# Antibody Fv variants against a Macrococcus glutaredoxin family protein

The target is a glutaredoxin family protein from Macrococcus. The site is largely helical, with adjoining loops, and mixes exposed hydrophobic side chains with acidic ones.

Target sequence: MKELTLLVGNQCGLCNDAKIQIALAQEDADFAVHEININSDAALEEQYFMSIPVLLHNDVVIQEGHIDFVTILEYLSEN

Starting Fv: VH: QVQLVQSGAEVKKPGASVKVSCKAFGYTFTYYYIHWVRQAPGQGLEWVGWILFYKGITNYAQKFQGRVTMTRDTSISTAYMELSRLRSDDTAVYYCARGSLYRKDIDIWGQGTMVTVSS VL: DIQMTQSPSSVSASVGDRVTIACRASESIRNYLNWYQQRPGKAPQLLIYAASSLQSGVPSRFSGSGSGTDFTLTINSLQPEDFATYYCQQAYDFPYTFGGGTKLEIK

This is the structural model for those sequences.
């Protein structure tokens, strides 16, 4: 089972849709998601504050900002 | 080419329900939001909600929660919006429109369905 | 809900003029802002997505700019067919919300 990381933050409207899209992808593929709030870590905040939500597999950015379940499924089918 | 075609105009009495259909031609709805947006005469645009055609998951504006139901029939590429407990201020043109999952835009609109609520 | 405020509510201009329309969000929506044109009696049509990206088939005289809370739509050489109402719409969070519209009248 692959594990993906979703970087989120406080006051993140796009993060709501990202979570919906991830849940839709999980209905059709077997993977887990680990959520990290960047506001709890100054280095993460500095690196990602303009990019959240960010969906990662290891160090590879799958998507950022706009996250959709079709792109997630395509990524998982190729990796 | 790619079109959304909506059902015809409806006249309803207060307290009734209306169900508007939206059929896709030239492509499938599968991996799109289908948004519903209404426009009262002489007024601006108001988002009612969306249905994700693939799974039938919905999201409604709070104003319509409890009165609106959005459904779809995948076998005929058709989305539906039903609005219940109609009142005169529900009089509007109701648009269905295709929304991109990736761009989060609304790019293709149906022609609109006039719903008139009068006693 | 994120409120979208457009100004002006209406504008009259001549063919060839440069027209700008403003849109303000009640909180930052970064660049997740769309613009629509609605001609009388017609459904809206997408002009601009992601604040500044021109939709396929839209004339280059249309442009969008801004980020955060303040956005503009610009028509650089107004044509007679540009008589319409223009709406901004945020795509940052649900419910999606529209500005009140700007009616453009050609002198």
């Amino acid at each position: 089972m692959k594990e993906l990381t979703l970087l989120v933050g406080n006051q993140c409207g796009l993060c709501n849709d990202a979570k919906i899209q991830i849940a839709l992808a999980q209905e059709d593929a077997d993977f887990a998601v680990h959520e990290i709030n960047i506001n709890s870590d100054a280095a993460l905040e500095e690196q990602y504050f303009m990019s959240i939500p960010v969906l990662l597999h290891n160090d590879v950015v799958i998507q950022e900002g706009h996250i959709d379940f079709v792109t997630i499924l395509e990524y998982l089918s190729e990796n | 080419q790619v079109q959304l075609v909506q059902s015809g105009a409806e006249v309803k009495k207060p307290g009734a329900s209306v169900k508007v259909s939206c059929k896709a031609f030239g492509y499938t709805f599968t991996y799109y939001y289908i948004h519903w947006v209404r426009q009262a005469p002489g007024q601006g645009l108001e988002w009612v909600g969306w249905i994700l055609f693939y799974k039938g998951i919905t999201n409604y504006a709070q104003k319509f929660q409890g009165r609106v139901t959005m459904t779809r029939d995948t076998s005929i590429s058709t989305a539906y919006m039903e609005l219940s407990r109609l009142r005169s201020d529900d009089t509007a043109v109701y648009y269905c429109a295709r929304g991109s999952l990736y761009r989060k835009d609304i790019d293709i609109w149906g022609q609109g369905t006039m719903v008139t609520v009068s006693s | 809900d994120i409120q979208m405020t457009q100004s002006p509510s209406s504008v009259s201009a001549s063919v060839g003029d440069r027209v700008t329309i403003a849109c303000r969000a009640s909180e930052s929506i970064r660049n997740y802002l769309n613009w629509y044109q609605q001609r009388p009696g017609k459904a809206p049509q997408l002009l601009i997505y992601a604040a500044s990206s021109l939709q396929s088939g839209v004339p280059s005289r249309f442009s969008g700019s801004g980020s955060g809370t303040d956005f503009t739509l610009t028509i650089n050489s107004l044509q007679p067919e540009d008589f319409a109402t223009y709406y901004c719409q945020q795509a940052y969070d649900f419910p999606y919300t529209f500005g009140g519209g700007t009616k453009l009248e050609i002198k």

Binder residues are marked heavy or light and numbered sequentially along each chain, not by an antibody scheme. All structures and binding outcomes here are predictions, with no measured affinities behind them.

## Heavy Arg103→Gln / light Tyr92→Thr

The mutant with heavy Arg103→Gln / light Tyr92→Thr is a poorer predicted binder than the start, which remains the running best. Heavy Arg103 only grazes target His66, whereas light Tyr92 lies against target Gly13 and Leu14 and shares a backbone hydrogen bond with Leu14. The mutant cannot be placed reliably, so its contacts are unknown. Losing the ring is a plausible cost, though the replacements are not separated.

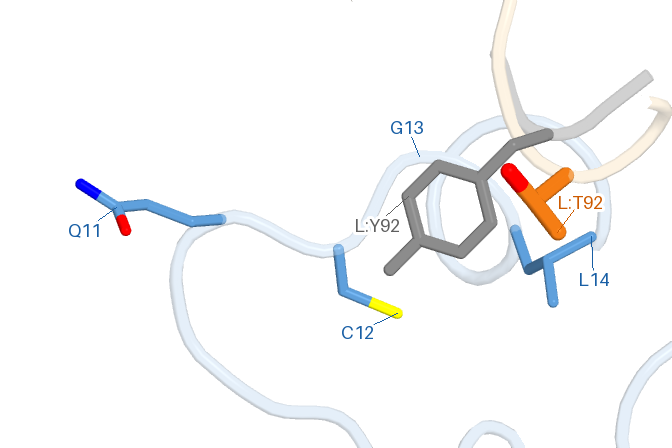
Light Tyr92→Thr beside target Gly13 and Leu14, with the old side chain gray, the new one orange and target residues blue. Dashes in these pictures mark polar contacts in a single prediction; the description keeps to bonds found in a majority of the models.

## Heavy Tyr33→Arg / Tyr54→Phe

Computed binding goes down with heavy Tyr33→Arg / Tyr54→Phe. In the running best, heavy Tyr33 hydrogen-bonds to target Asp17 and Gln21, while heavy Tyr54 bonds to target Asp28 and rests against Phe69. Phenylalanine lacks the hydroxyl for such a bond, and arginine is longer and more flexible than tyrosine. Either change could matter, and no dependable structure emerges to decide.

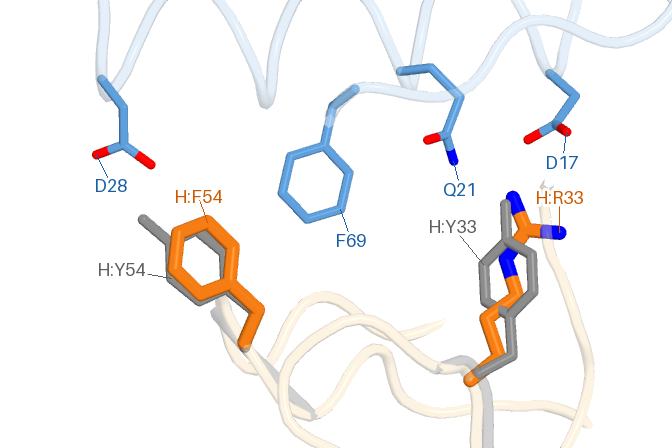
Heavy Tyr33→Arg / Tyr54→Phe laid onto the earlier pose, with target Asp17, Gln21, Asp28 and Phe69.

## Heavy Lys104→Arg / light Tyr92→Phe

Heavy Lys104→Arg / light Tyr92→Phe is predicted to destabilize the complex. Heavy Lys104 forms a salt bridge with target Asp17, lies along His66 and hydrogen-bonds to the Ile67 backbone. The mutant's geometry is uncertain. Since both the charge and the ring survive, the result suggests that lysine's shape, the light Tyr92 hydroxyl, or both are useful.

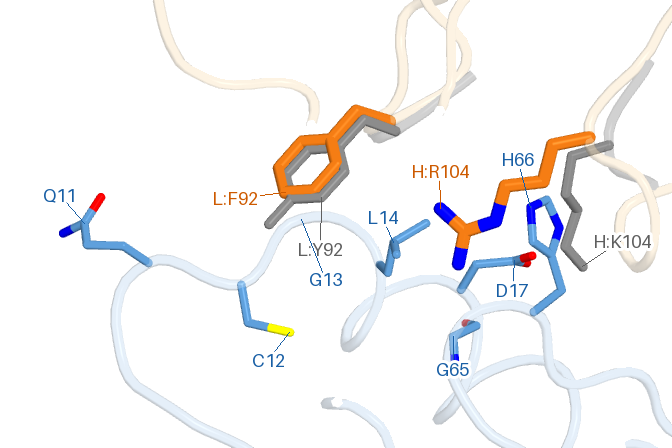
Heavy Lys104→Arg / light Tyr92→Phe overlaid on the earlier pose, near target Gly13, Leu14, Asp17 and His66.

## Light Tyr32→Trp / Asp93→Gln

Light Tyr32→Trp / Asp93→Gln gives a poorer predicted binder. Light Tyr32 sits against target Leu14 and His66, and light Asp93 touches target Gly13 while hydrogen-bonding to Asn16. Both replacements are larger and may crowd this area, but without a trustworthy pose that remains conjecture.

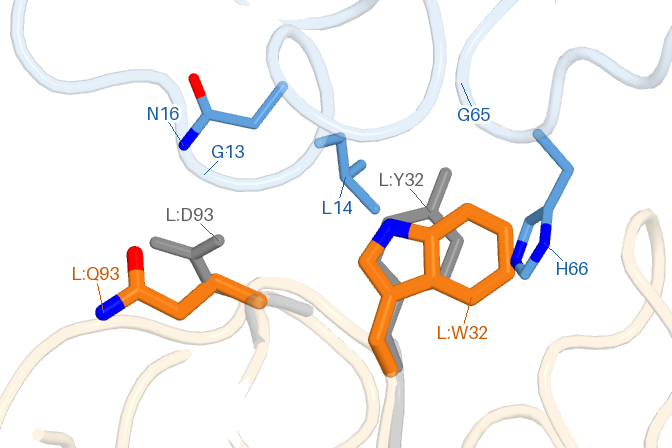
Light Tyr32→Trp / Asp93→Gln superimposed on the earlier pose, with target Gly13, Leu14, Asn16 and His66.

## Heavy Tyr33→His / light Phe94→Met

With heavy Tyr33→His / light Phe94→Met, computed binding is essentially unchanged, and neither replacement is kept. Heavy His33 gives up the hydrogen bonds to target Asp17 and Gln21 and merely brushes Gln21. Light Met94 meets target Asp17 as phenylalanine does. A smaller polar ring therefore seems tolerable at heavy position 33, unless the methionine is offsetting a loss.

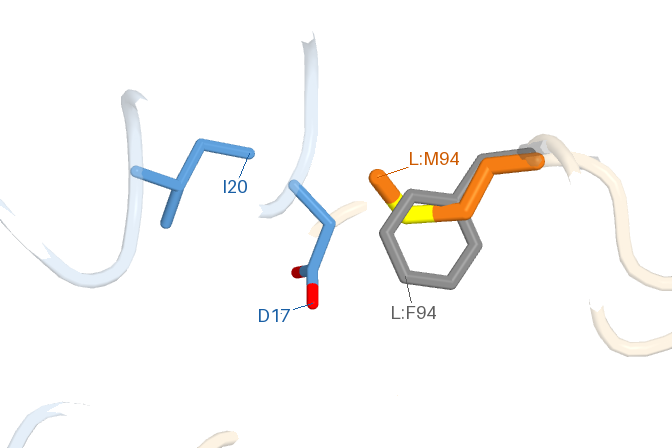
Light Phe94→Met beside target Asp17 and Ile20.

## Heavy Tyr54→Trp / Lys104→Phe

The pair heavy Tyr54→Trp / Lys104→Phe lowers computed binding. Phenylalanine cannot reproduce lysine's salt bridge to target Asp17 or its bond to the Ile67 backbone, and tryptophan changes the ring presented to target Asp28 and Phe69. Removing a positive charge beside an acid is a likely penalty, although the mutant's placement is too uncertain to confirm it.

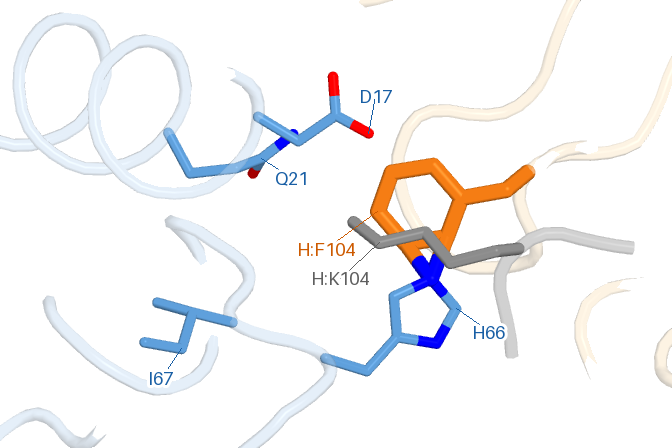
Heavy Lys104→Phe among target Asp17, Gln21, His66 and Ile67.

## Heavy Tyr33→Phe / light Tyr92→Phe

Combining heavy Tyr33→Phe / light Tyr92→Phe is predicted to destabilize the complex. Each position keeps its ring and loses only a hydroxyl, which at heavy Tyr33 serves target Asp17 and Gln21. No reliable arrangement is found, but at least one of the hydroxyls appears to matter.

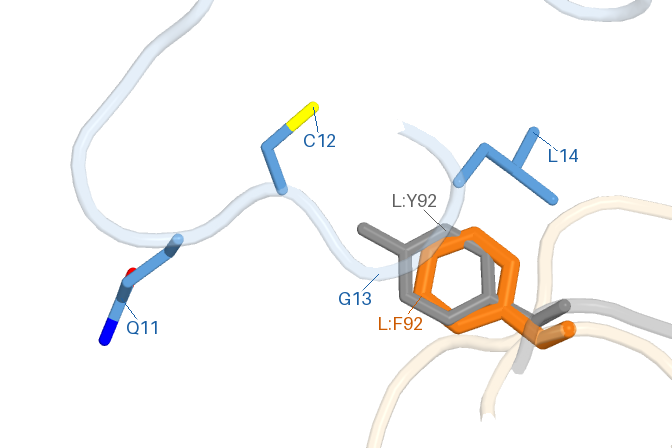
Light Tyr92→Phe next to target Gln11, Cys12, Gly13 and Leu14.

## Heavy Tyr33→Phe

On its own, heavy Tyr33→Phe makes a poorer predicted binder than the start, still the running best. The new contacts are unresolved, but this mutant isolates the hydroxyl facing target Asp17 and Gln21. Taken with the tolerated histidine, it suggests that this polar patch prefers a ring capable of hydrogen bonding to a purely hydrophobic one.

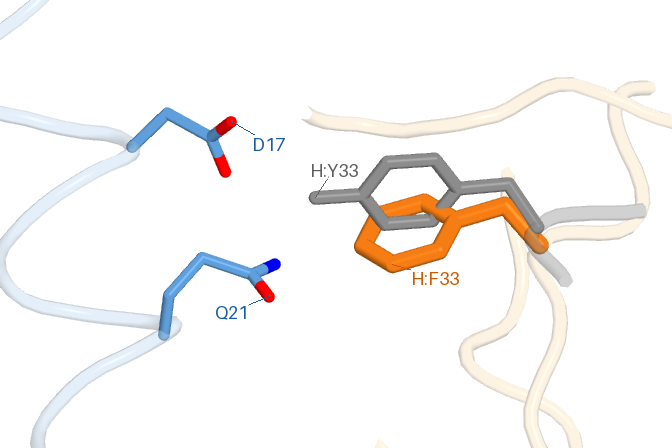
Heavy Tyr33→Phe laid onto the earlier pose, with target Asp17 and Gln21.

## Heavy Tyr54→His / Lys55→Asp

Computed binding falls with heavy Tyr54→His / Lys55→Asp. Heavy Lys55 lies across target Leu24 and Glu27 and forms salt bridges with Glu27 and Asp28. Aspartate would probably repel those acids, and the shorter histidine may miss tyrosine's bond to target Asp28. Both explanations rest on the starting structure, since the mutant has no well-defined pose.

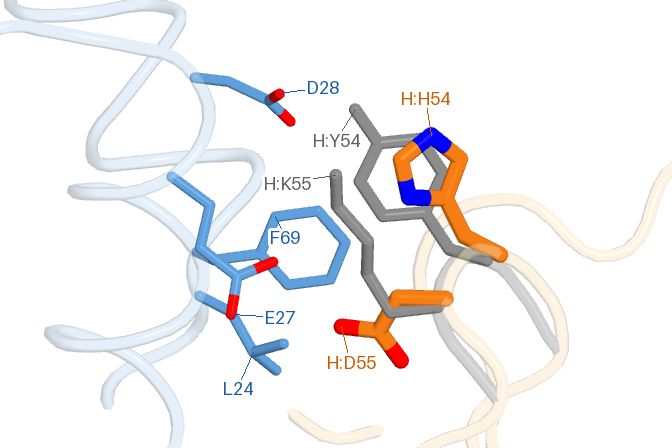
Heavy Tyr54→His / Lys55→Asp overlaid on the earlier pose, near target Leu24, Glu27, Asp28 and Phe69.

## Heavy Ile57→Val / Tyr102→Lys

Heavy Ile57→Val / Tyr102→Lys gives a far better predicted binder, which becomes the running best. Heavy Val57 keeps isoleucine's contact with target Leu24. Heavy Lys102 only skims target Gln63, His66 and Asp68, and the backbone hydrogen bond to His66 passes from heavy position 102 to heavy Arg103. Heavy Tyr33 loses its bond to target Asp17, and heavy Leu52 leaves target Leu24.

These contacts do not explain so large a gain. A positive charge near target Asp68 may help, but neither replacement is tested alone.

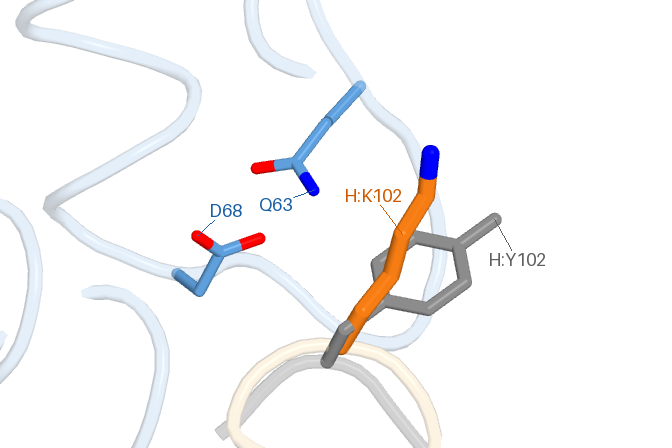
Heavy Tyr102→Lys beside target Gln63 and Asp68.

## Heavy Tyr31→Asp / Ile106→Leu

Computed binding goes up with heavy Tyr31→Asp / Ile106→Leu, and both replacements are carried forward. Heavy Tyr31 rests on target Val70, whereas the aspartate meets Phe69. Heavy position 106 has no lasting target contact with either side chain, so any effect there is presumably indirect. The source of the gain is unclear.

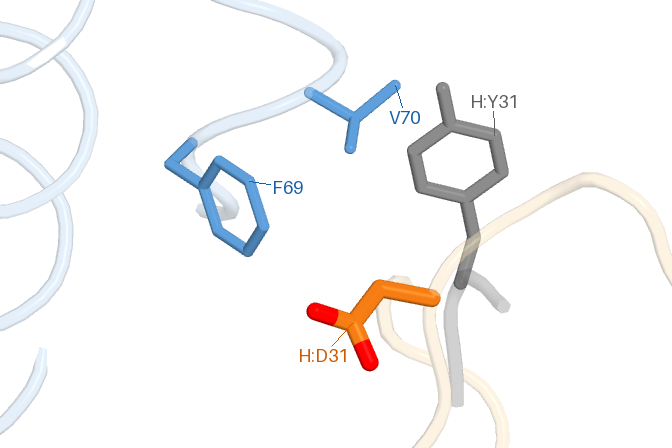
Heavy Tyr31→Asp near target Phe69 and Val70.

## Heavy Lys102→Asp / light Tyr32→Leu

Heavy Lys102→Asp / light Tyr32→Leu is predicted to destabilize the complex and is not kept. In the running best, heavy Lys102 now forms a salt bridge with target Asp68 and a hydrogen bond with Thr71. Aspartate loses both and just grazes target His66. Light Leu32 retains target Leu14 but no longer reaches His66.

Nearby, heavy Leu101 leaves target Asp68 and takes over the backbone bond to His66 from heavy Arg103. Heavy Lys104 trades its bond to target Ile67 for contact with Leu14, and heavy Trp50 meets target Ile20. Charge reversal beside target Asp68 is a reasonable explanation, though the missing light-chain ring may contribute.

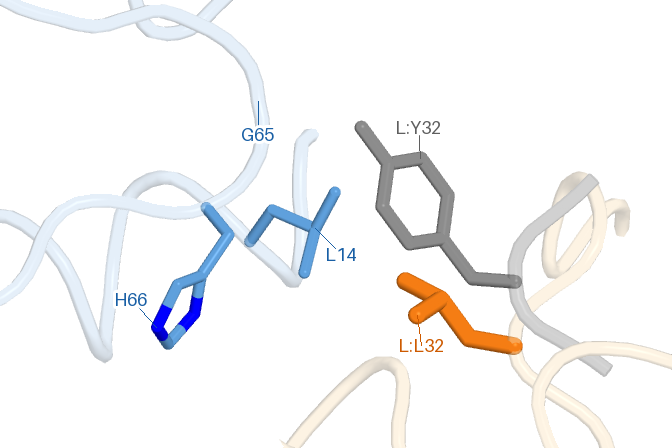
Light Tyr32→Leu with target Leu14, Gly65 and His66.

## Light Ala91→Met

Light Ala91→Met is predicted to stabilize the complex and joins the running best. Alanine's backbone hydrogen bond to target His66 disappears, and methionine makes only glancing contact with target Leu14. Heavy Trp50 and Leu52 settle against target Ile20 and Leu24, respectively. Heavy Leu101 leaves target Asp68 and replaces heavy Arg103 as backbone partner to His66, while heavy Lys104 loses its bond to target Ile67.

The larger side chain may act by adjusting how the loops sit. Much of this rearrangement also occurs in the preceding, poorer mutant, so it is at most a partial explanation.

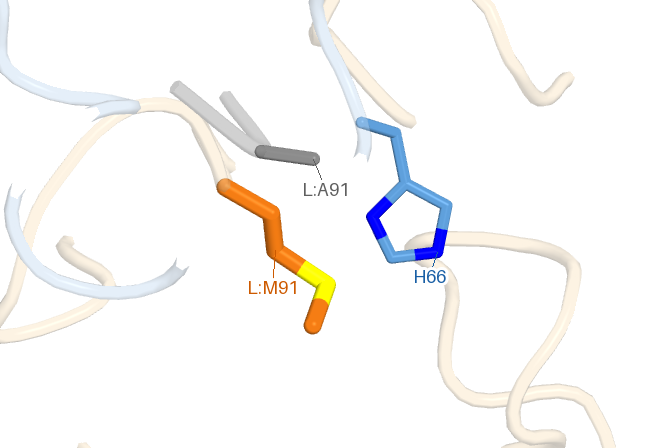
Light Ala91→Met beside target His66.

## Light Tyr92→Val

With light Tyr92→Val, computed binding drops sharply, and the running best stands. The tyrosine covers target Cys12, Gly13 and Leu14 and hydrogen-bonds to the Gly13 backbone. Valine keeps only the contact and backbone bond with Leu14. Light Asp93 also loses its bond to target Asn16, and heavy Trp50 and Leu52 part from target Ile20 and Leu24. Glycine leaves the target's backbone exposed, and a broad ring probably covers it better than a short, branched side chain can.

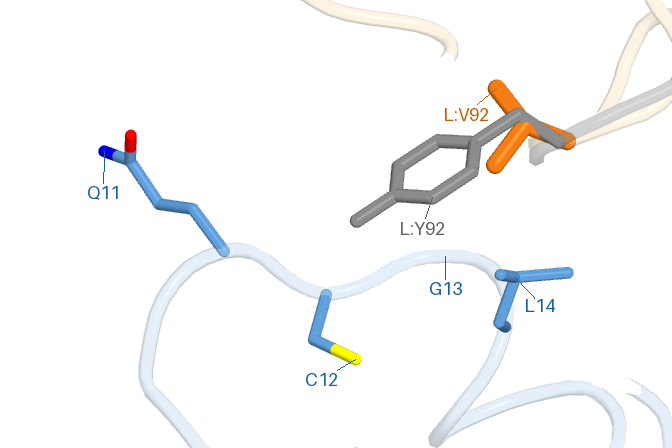
Light Tyr92→Val alongside target Gln11, Cys12, Gly13 and Leu14.

## Heavy Tyr33→Gly / Lys104→Ser

The heavy Tyr33→Gly / Lys104→Ser mutant is a far poorer predicted binder and is set aside. Glycine loses the bond to target Gln21 and holds no steady contact. Serine hydrogen-bonds to target His66 but forfeits the Asp17 salt bridge and the packing against Leu14 and His66. The Fv shifts, and heavy Trp50, Leu52 and Leu101 lose their respective links to target Ile20, Leu24 and His66. Shortening both side chains apparently removes support for the wider interface.

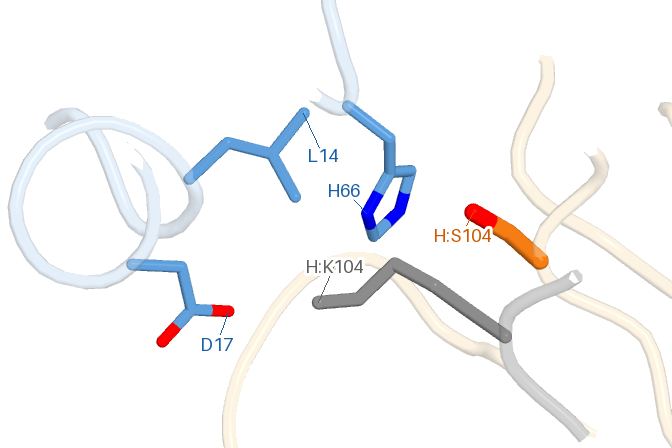
Heavy Lys104→Ser with target Leu14, Asp17 and His66.

## Heavy Tyr31→Asp / Ile57→Val / Tyr102→Lys / Ile106→Leu / light Ala91→Met

The best design overall carries these five replacements. It is a far better predicted binder than the start, and its interface is modelled with confidence.

Final Fv: VH: QVQLVQSGAEVKKPGASVKVSCKAFGYTFTDYYIHWVRQAPGQGLEWVGWILFYKGVTNYAQKFQGRVTMTRDTSISTAYMELSRLRSDDTAVYYCARGSLKRKDLDIWGQGTMVTVSS VL: DIQMTQSPSSVSASVGDRVTIACRASESIRNYLNWYQQRPGKAPQLLIYAASSLQSGVPSRFSGSGSGTDFTLTINSLQPEDFATYYCQQMYDFPYTFGGGTKLEIK

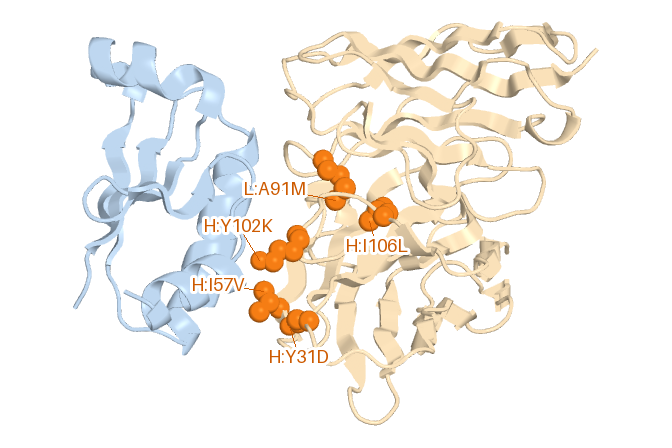
The whole final complex, with the target pale blue, the binder pale orange and side chains that differ from the start as orange spheres.

## What this target wants from a binder

The predictions favor lysines facing the target's acids: heavy Lys55 at Glu27 and Asp28, heavy Lys102 at Asp68, and heavy Lys104 at Asp17. They also favor light Tyr92 over target Cys12 to Leu14, and a polar ring at heavy position 33 near target Gln21. Methionine is preferred to alanine at light position 91, despite little direct contact.

Hydrophobic heavy Trp50, Leu52, Val57 and Leu101 cover target Ile20, Leu24, Phe69 and Val70. Light Arg30 and Tyr32 hydrogen-bond to the target's backbone, and light Asp93 and Phe94 sit around target Asn16.

The predictions argue most directly against valine at light position 92 and phenylalanine at heavy position 33, each tested alone. Paired replacements also disfavor acids at heavy positions 55 and 102, and every replacement tried for heavy Tyr54, heavy Lys104 or light Tyr32, though their individual costs remain unknown.